# Mutating an antibody Fv against a winged helix-turn-helix regulator

The target was a winged helix-turn-helix transcriptional regulator from Candidatus Aenigmatarchaeota archaeon.

Target sequence: MDWEKYGFVTVSKVRKNILISLNKRPRLPSELANGLKMDKSQVSRALKELEEMGLIECLAPKHRKGRVYGLTNNGRNIMLKLK

Starting Fv sequences: VH: QVQLQQSGAELVKPGASVKLSCKASGYDFTNIEIQWVKQRPGQGLEWIGEIWLSEGDANYNQKFKGKATLTVDTSSSTAYMQLSSLTSEDSAVYYCANWYANTYYWGQGTTLTVSS VL: DVVMTQTPLSLPVSLGDQASISCRSSQSLLGSNGLNYFHWYLQKPGQSPKLLIYKASYRASGVPDRFSGSGSGTDFTLKISRVEAEDLGVYFCSQGFSKADTFGGGTKLEIK

The two are predicted to dock like this:
Amino acid sequence: MDWEKYGFVTVSKVRKNILISLNKRPRLPSELANGLKMDKSQVSRALKELEEMGLIECLAPKHRKGRVYGLTNNGRNIMLKLK
Amino acid sequence: QVQLQQSGAELVKPGASVKLSCKASGYDFTNIEIQWVKQRPGQGLEWIGEIWLSEGDANYNQKFKGKATLTVDTSSSTAYMQLSSLTSEDSAVYYCANWYANTYYWGQGTTLTVSS
Amino acid sequence: DVVMTQTPLSLPVSLGDQASISCRSSQSLLGSNGLNYFHWYLQKPGQSPKLLIYKASYRASGVPDRFSGSGSGTDFTLKISRVEAEDLGVYFCSQGFSKADTFGGGTKLEIK
Repeated sequence: MDWEKYGFVTVSKVRKNILISLNKRPRLPSELANGLKMDKSQVSRALKELEEMGLIECLAPKHRKGRVYGLTNNGRNIMLKLK
Repeated sequence: QVQLQQSGAELVKPGASVKLSCKASGYDFTNIEIQWVKQRPGQGLEWIGEIWLSEGDANYNQKFKGKATLTVDTSSSTAYMQLSSLTSEDSAVYYCANWYANTYYWGQGTTLTVSS
Repeated sequence: DVVMTQTPLSLPVSLGDQASISCRSSQSLLGSNGLNYFHWYLQKPGQSPKLLIYKASYRASGVPDRFSGSGSGTDFTLKISRVEAEDLGVYFCSQGFSKADTFGGGTKLEIK
């Protein structure tokens, strides 16, 4: 597995918690901010970083408004390694 | 060993409130998200909502807004669900659970009986 | 709400039989990420539900390979290649794509 991406996630509580939350279901940035009790700019920054690393992507589901995020296959693989 | 230990069975009268608890132990990581699920006798499962054991706001199924209130005590690793204005429709087994990676940890369930 | 319709409601079997359970969702559960936010659970008598299959086709930790999940979008199937006594109980499907999870009504797998 890509150990660079693993380390990128595990050194940040925010990135780790976002991946854990997205493993359960796709979420809006506002839902992540609310559930994790975080500033929206902090969440937005972490989402951008995770997306640039190829661990999450924006989904465009028909029945949900806005830009919902979900794991990529790489993001799911990292999740399977988290303890 | 990873466990979600739920509070004991409750017998309550209609119109009252009850507070159910879910204590997390044995986890190797510092933060988990607790899911709450209702199961009426002989019926399916209903997702109520979720809350992080760290400080955070709950996310609710719209059907349970006003009925359920999720809170946490981070220092004791305990999640709580308060059910208000109880009716016979609230009689059920209530589970807490935590989904992590490819494993879903469930508490043993708390039976709530609402009876006059 | 995303409605999950499970069939059959009851599935009587003999031990060693192949069993097949279907679940249909009212909306597609397939994300543009290629993942189906669809799961299968088993609840044995007197126990909490346990995750069997997640994301339509991945076996959860400790689940034997006689369990397999297939399907995508709106139509999903759970198969048990050779039913054993420990497989008896109620099977539920669920979706986790929308803001709130919803579950199928259950399929009771029981001895003929």

All structures and outcomes here were computed predictions, untested by experiment.

## 1. L:Y37L

The first design replaced L:Y37, which lay against the target's R25 and P26, with leucine. (H: and L: mark the antibody's heavy and light chains, target residues have no prefix, and each chain is numbered sequentially.) The mutation badly hurt predicted binding. No reliable pose emerged, suggesting that leucine could not stand in for tyrosine's ring or hydroxyl. The starting Fv remained the template, the best design so far.

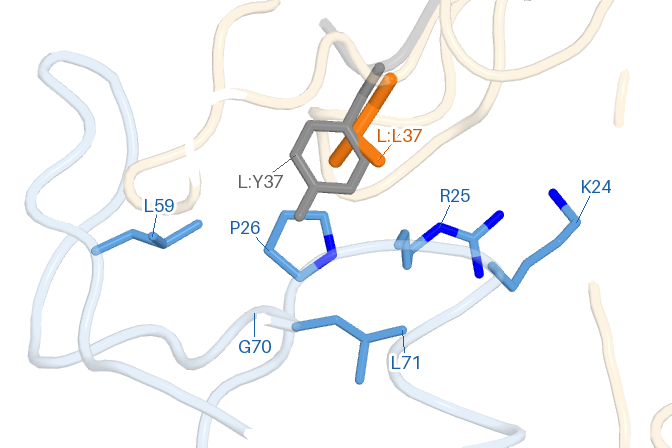
L:Y37L overlaid on the earlier pose near R25 and P26, with the old side chain gray, the new one orange and target residues blue. Dashes in these pictures mark polar contacts in a single prediction; some don't hold up in repeat predictions, and the text doesn't count them.

## 2. H:E50R/L:N33D/L:Y37Q/L:F97Y

H:E50 formed salt bridges with R25 and R27, while L:N33 touched E57, L59 and L71. L:Y37 met R25 and P26, and L:F97 met P26, P61, H63 and R64. Predicted affinity following these mutations turned out far lower. The complex could not be placed confidently. Arginine near arginines and aspartate near glutamate may have caused repulsion, but no mutation could be singled out.

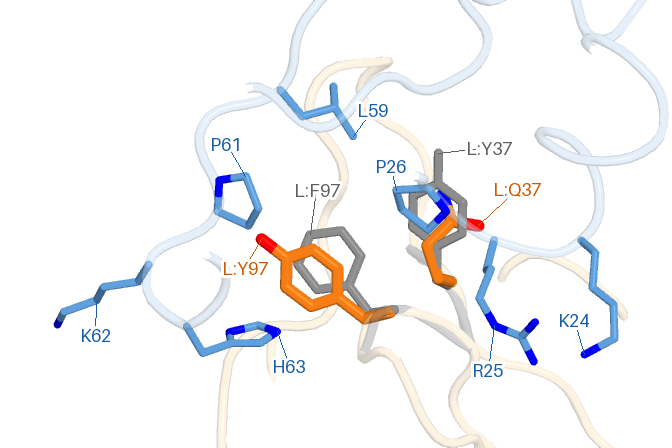
L:Y37Q/L:F97Y overlaid on the earlier pose beside R25, P26, P61 and H63.

## 3. L:N33S

L:N33 rested on E57 and L59, hydrogen-bonding to the L71 backbone and, through its own backbone, to E57. The predicted call on serine was enhanced binding, and this design became the template. Serine kept the backbone bond, added a side-chain bond to E57 and touched T72, while neighboring L:S32 also gained a bond to E57. A small hydroxyl group probably fitted better beside that carboxylate.

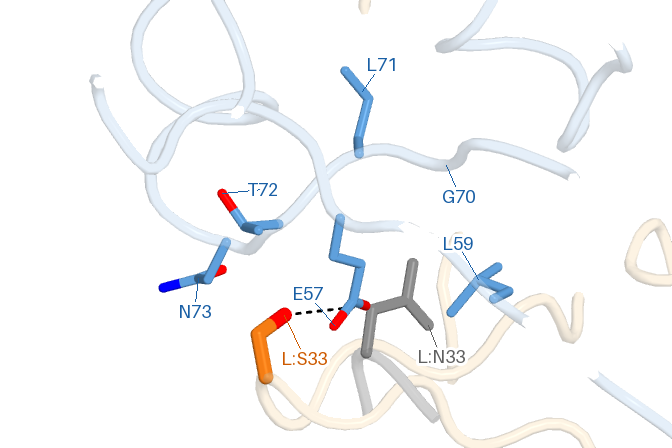
L:N33S among E57, L59, L71 and T72.

## 4. H:E33R

H:E33 made a salt bridge with R27. Reversing its charge severely hurt modelled binding. There was no trustworthy pose to inspect, but the likely cause was that attraction to R27 became repulsion, with a longer side chain to accommodate as well.

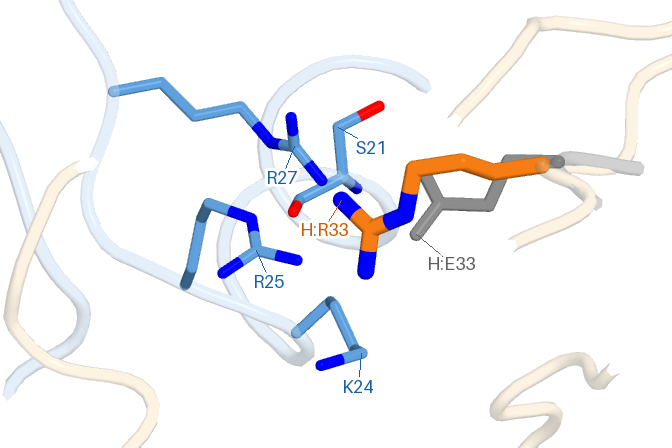
H:E33R overlaid on the earlier pose near S21, K24, R25 and R27.

## 5. L:Y54F

The framework residue L:Y54 only grazed R76 and L80. Computed affinity following removal of its hydroxyl turned out about the same, so tyrosine stayed. Phenylalanine leaned on L80, and the hydroxyl apparently contributed little in this template.

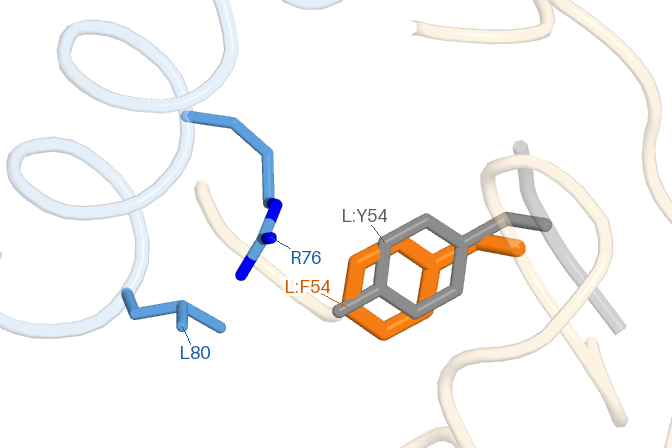
L:Y54F beside R76 and L80.

## 6. H:N31Q

H:N31 had marginal contact with N17 and L36. For glutamine, the predicted call was essentially no effect, and the template stood. The longer amide settled against N17, but the extra reach seemed to be worth little.

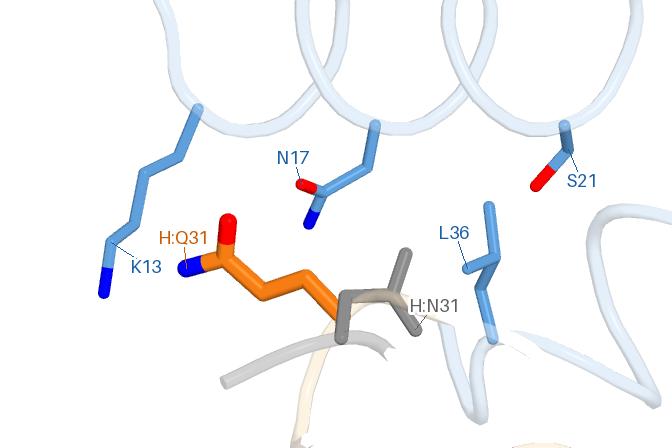
H:N31Q near N17, S21 and L36.

## 7. H:D57T/L:L35V/L:Y37V/L:F97S

H:D57 shared a backbone hydrogen bond with N34, L:L35 sat on L71 and T72, and L:F97 covered L59 and P61. L:Y37 now touched P26 and L59 and bonded to the L71 backbone. Together the mutations greatly hurt predicted binding, leaving no dependable pose. Shrinking several light-chain side chains plausibly removed too much packing, though their separate costs were unknown.

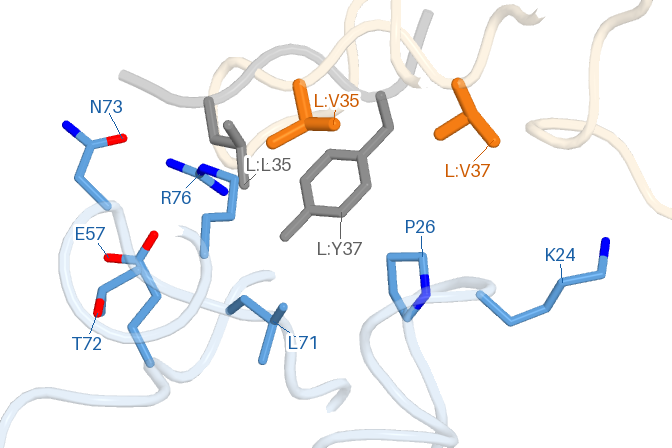
L:L35V/L:Y37V with P26, L71 and T72.

## 8. H:F29R/H:W52N/L:Y37L/L:Y58L

H:F29 had no consistent partner, but H:W52 lay against R27, G35 and L36. L:Y37 engaged P26, L59 and L71, and L:Y58 bonded to R76. Modelled affinity following the loss of these aromatics turned out far lower, with no convincing pose. L:Y37L had been damaging alone in design 1 and may have been enough here.

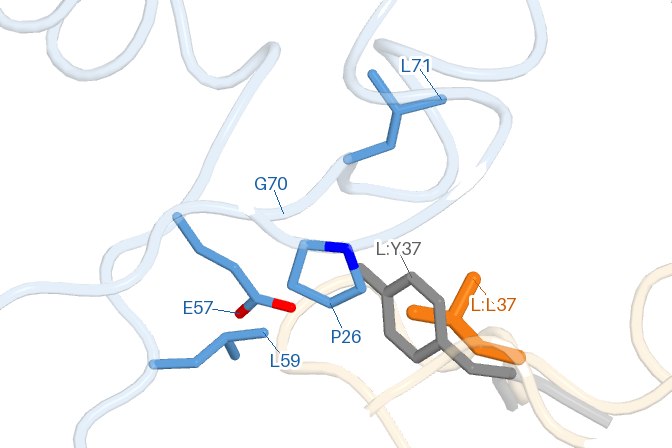
L:Y37L overlaid on the earlier pose near P26, L59 and L71.

## 9. H:E55D/H:N102S/L:S33N/L:G34Y

H:E55 brushed K37, H:N102 touched L80, L:S33 engaged E57 and T72, and L:G34 had no lasting contact. The predicted call on this set was sharply reduced binding. H:D55 met K37, H:S102 kept L80, and L:Y34 found no steady partner. L:N33 regained its L71 bond, but positions L:32 and L:33 lost hydrogen bonds to E57, and H:E50 lost its bridge to R27. Undoing design 3 probably contributed.

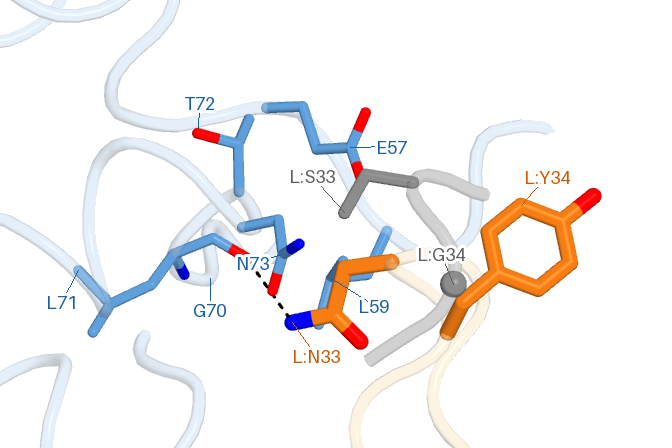
L:S33N/L:G34Y near E57, L59, L71 and T72.

## 10. L:S32N

L:S32 hydrogen-bonded to E57 through both backbone and side chain. Asparagine helped predicted binding and joined L:N33S in the template. It kept the backbone bond and reached L59, although the side-chain bonds from L:32 and L:33 to E57 disappeared in this model. The new packing may have helped, but the contacts did not clearly explain the gain.

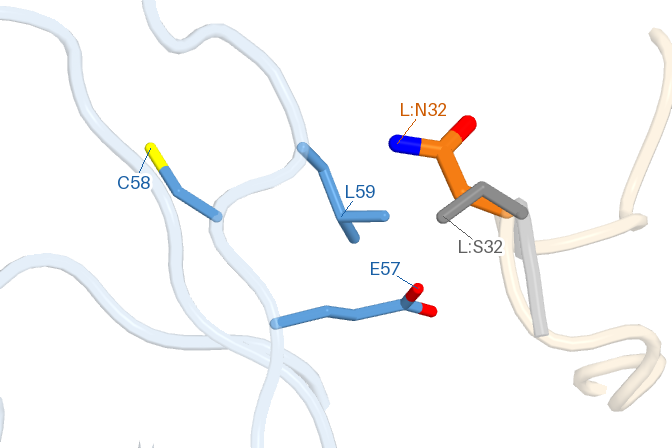
L:S32N alongside E57, C58 and L59.

## 11. H:W52Y/H:E55S/L:G96T/L:S98Q

H:W52 bonded to S21 and covered R27, G35 and L36, while H:E55 touched K37. L:G96 only skimmed K24, R25 and P26, as L:S98 did R25. Predicted affinity following these mutations turned out higher, and all four entered the template.

H:Y52 bonded to both S21 and R27 while staying against G35 and L36. H:S55 and L:T96 bonded to the backbones of G35 and K24, respectively, and L:Q98 reached H63. Well-placed hydroxyls probably helped by pairing with the target's polar groups, but the credit belonged to the whole set.

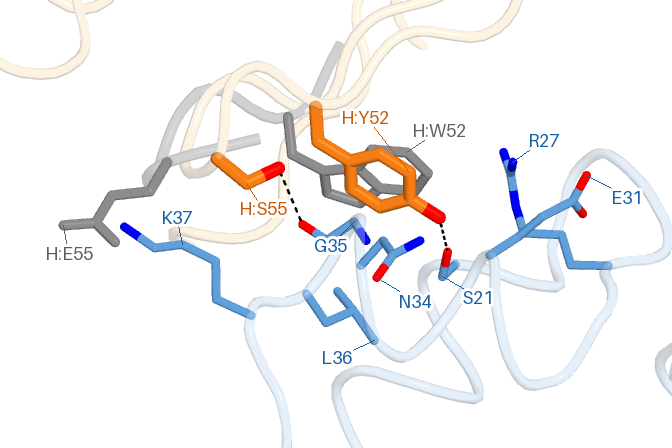
H:W52Y/H:E55S among S21, R27, G35, L36 and K37.

## 12. L:S33H/L:K55Q/L:Q98W/L:K99D

In this template L:S33 again bonded to E57 through its side chain and touched T72. L:K55 bonded to the N23 backbone, L:Q98 met H63, and L:K99 met R25. The predicted call was reduced binding. L:H33 retained E57, L:Q55 switched to R76, L:W98 added P61, and L:D99 formed a salt bridge with R64. However, the heavy chain's third binding loop, CDR-H3, lost packing against M79 and L80, which may have outweighed those additions.

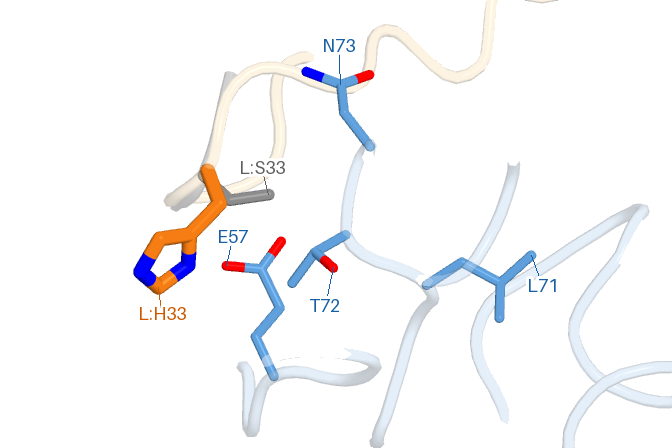
L:S33H beside E57, T72 and N73.

## 13. H:S55R/H:D57Q/L:L30F/L:Y37T

H:S55 bonded to the G35 backbone, H:D57 rested on N34 and G35, the L:L30 backbone bonded to K62, and L:Y37 engaged P26 and L71. The combination hurt computed binding badly. H:R55 bonded to L36 and K37, but H:Q57 kept only faint contact and L:F30 had nothing stable. L:T37 touched P26 without bonding to L71. Losing tyrosine's reach was one plausible cause among several.

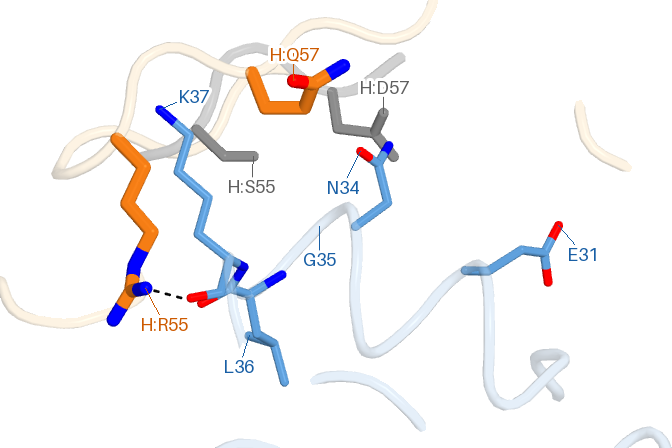
H:S55R/H:D57Q near N34, G35, L36 and K37.

## 14. H:S54Y

H:S54 scarcely reached G35 and K37. Expected affinity following the change to tyrosine turned out about the same, and serine was retained. The ring lay against K37, a contact perhaps too peripheral to matter.

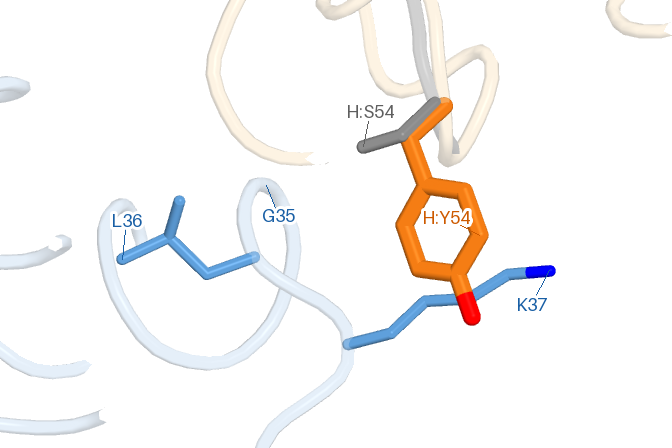
H:S54Y beside G35, L36 and K37.

## 15. H:Y52G/H:Y100L/L:L35F/L:Y37D

H:Y52 bonded to S21 and R27, and H:Y100 touched I20, M79 and the L82 backbone. L:L35 lay along L71 to N73, and L:Y37 engaged P26 and L71. The predicted call was greatly reduced binding. No credible pose remained, probably because removing three tyrosines stripped packing and hydrogen bonds from both chains at once.

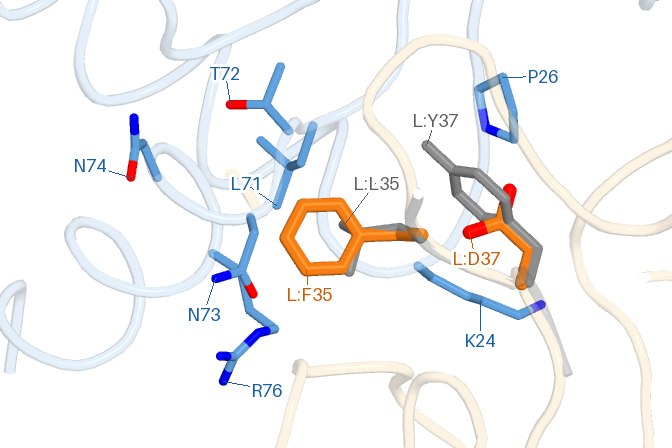
L:L35F/L:Y37D overlaid on the earlier pose near P26, L71, T72 and N73.

## 16. H:S54G

H:S54, at the fringe of G35 and K37, next became glycine. This hardly changed predicted binding, and the template stayed. Glycine just brushed K37, and the model lost the salt bridge from H:E33 to R27 without evident cost. Together with design 14, this suggested that side-chain size mattered little here.

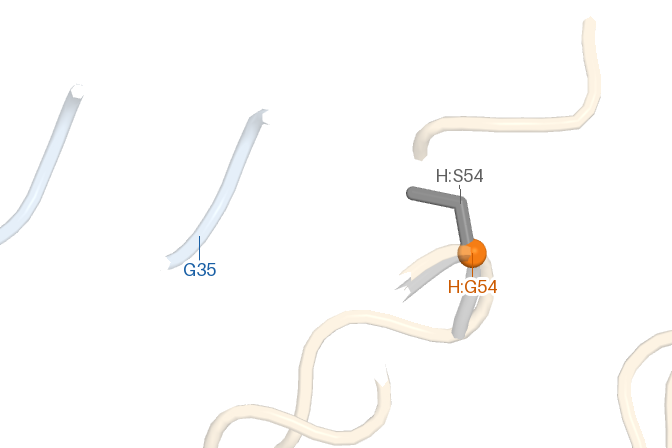
H:S54G next to G35.

## 17. H:N31G

By now H:N31 bonded to the N17 backbone and touched I20 and L36. Modelled affinity following its replacement with glycine turned out essentially unchanged, so asparagine was kept. Only glancing contacts remained. Since glutamine had also been neutral, this side chain seemed dispensable despite its hydrogen bond.

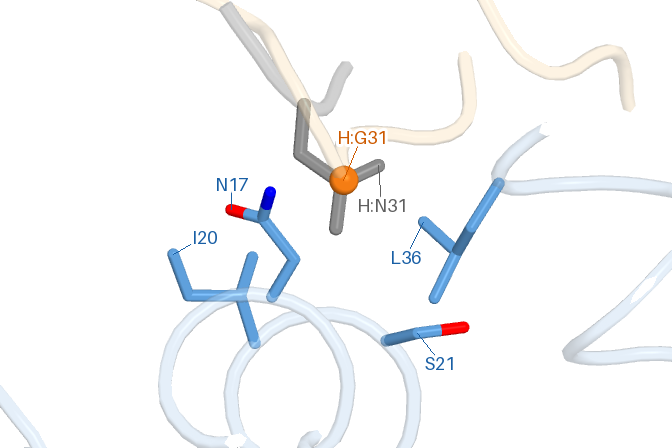
H:N31G near N17, I20, S21 and L36.

## 18. L:S33D

L:S33 touched T72 and held E57 through backbone and side chain. The predicted call on aspartate was much weaker binding. L:D33 lost those contacts and rested on L59, while CDR-H3 lost its hold on M79. Repulsion between the new carboxylate and E57 was the likely cause.

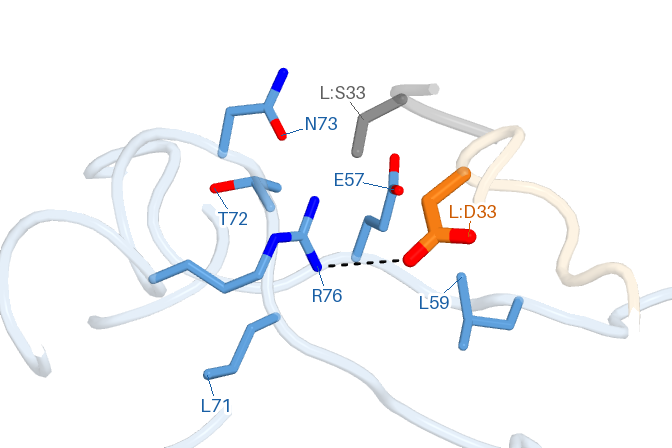
L:S33D among E57, L59, L71 and T72.

## The final design and what the target favored

Design 11 was the best overall, with predicted binding far better than at the start. It carried H:W52Y/H:E55S/L:S32N/L:N33S/L:G96T/L:S98Q.

Final sequences: VH: QVQLQQSGAELVKPGASVKLSCKASGYDFTNIEIQWVKQRPGQGLEWIGEIYLSSGDANYNQKFKGKATLTVDTSSSTAYMQLSSLTSEDSAVYYCANWYANTYYWGQGTTLTVSS VL: DVVMTQTPLSLPVSLGDQASISCRSSQSLLGNSGLNYFHWYLQKPGQSPKLLIYKASYRASGVPDRFSGSGSGTDFTLKISRVEAEDLGVYFCSQTFQKADTFGGGTKLEIK

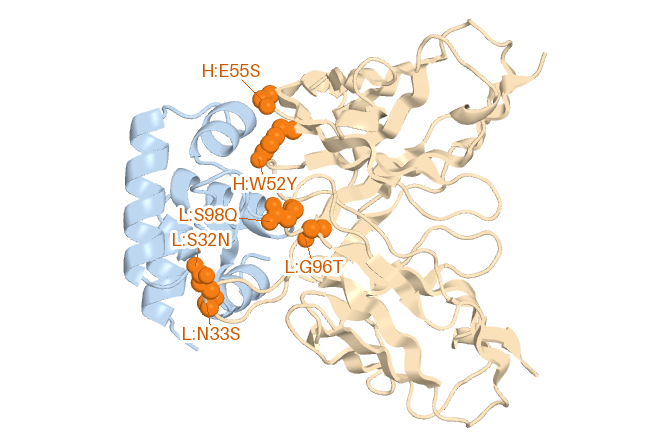
The whole final complex, with the target pale blue, the binder pale orange and side chains that differ from the start as orange spheres.

The predictions favored acidic residues facing the basic patch of K24, R25 and R27. H:E33, H:E50 and L:D101 supplied the salt bridges, though only H:E33 was tested alone. Beside acidic E57, they favored neutral hydrogen-bonding residues: a small serine at L:33 and asparagine at L:32. They also favored tyrosine at L:37, spanning P26 and the L71 backbone. Every design lacking it fared far worse, although only leucine was tried in isolation.

H:Y52, H:S55, L:T96 and L:Q98 were favored as a group that added hydroxyl bonds and packing. H:Y100, H:A101 and H:N102 covered hydrophobic I20, M79 and L80, and several poorer designs loosened that contact, though so did one neutral design. H:31 and H:54 tolerated both larger and smaller residues, and L:54 tolerated phenylalanine.

The predictions argued against positive charge facing R27, negative charge beside E57, and replacing several interface aromatics with smaller residues. Extra contacts alone did not ensure better predicted binding, particularly when others were lost elsewhere.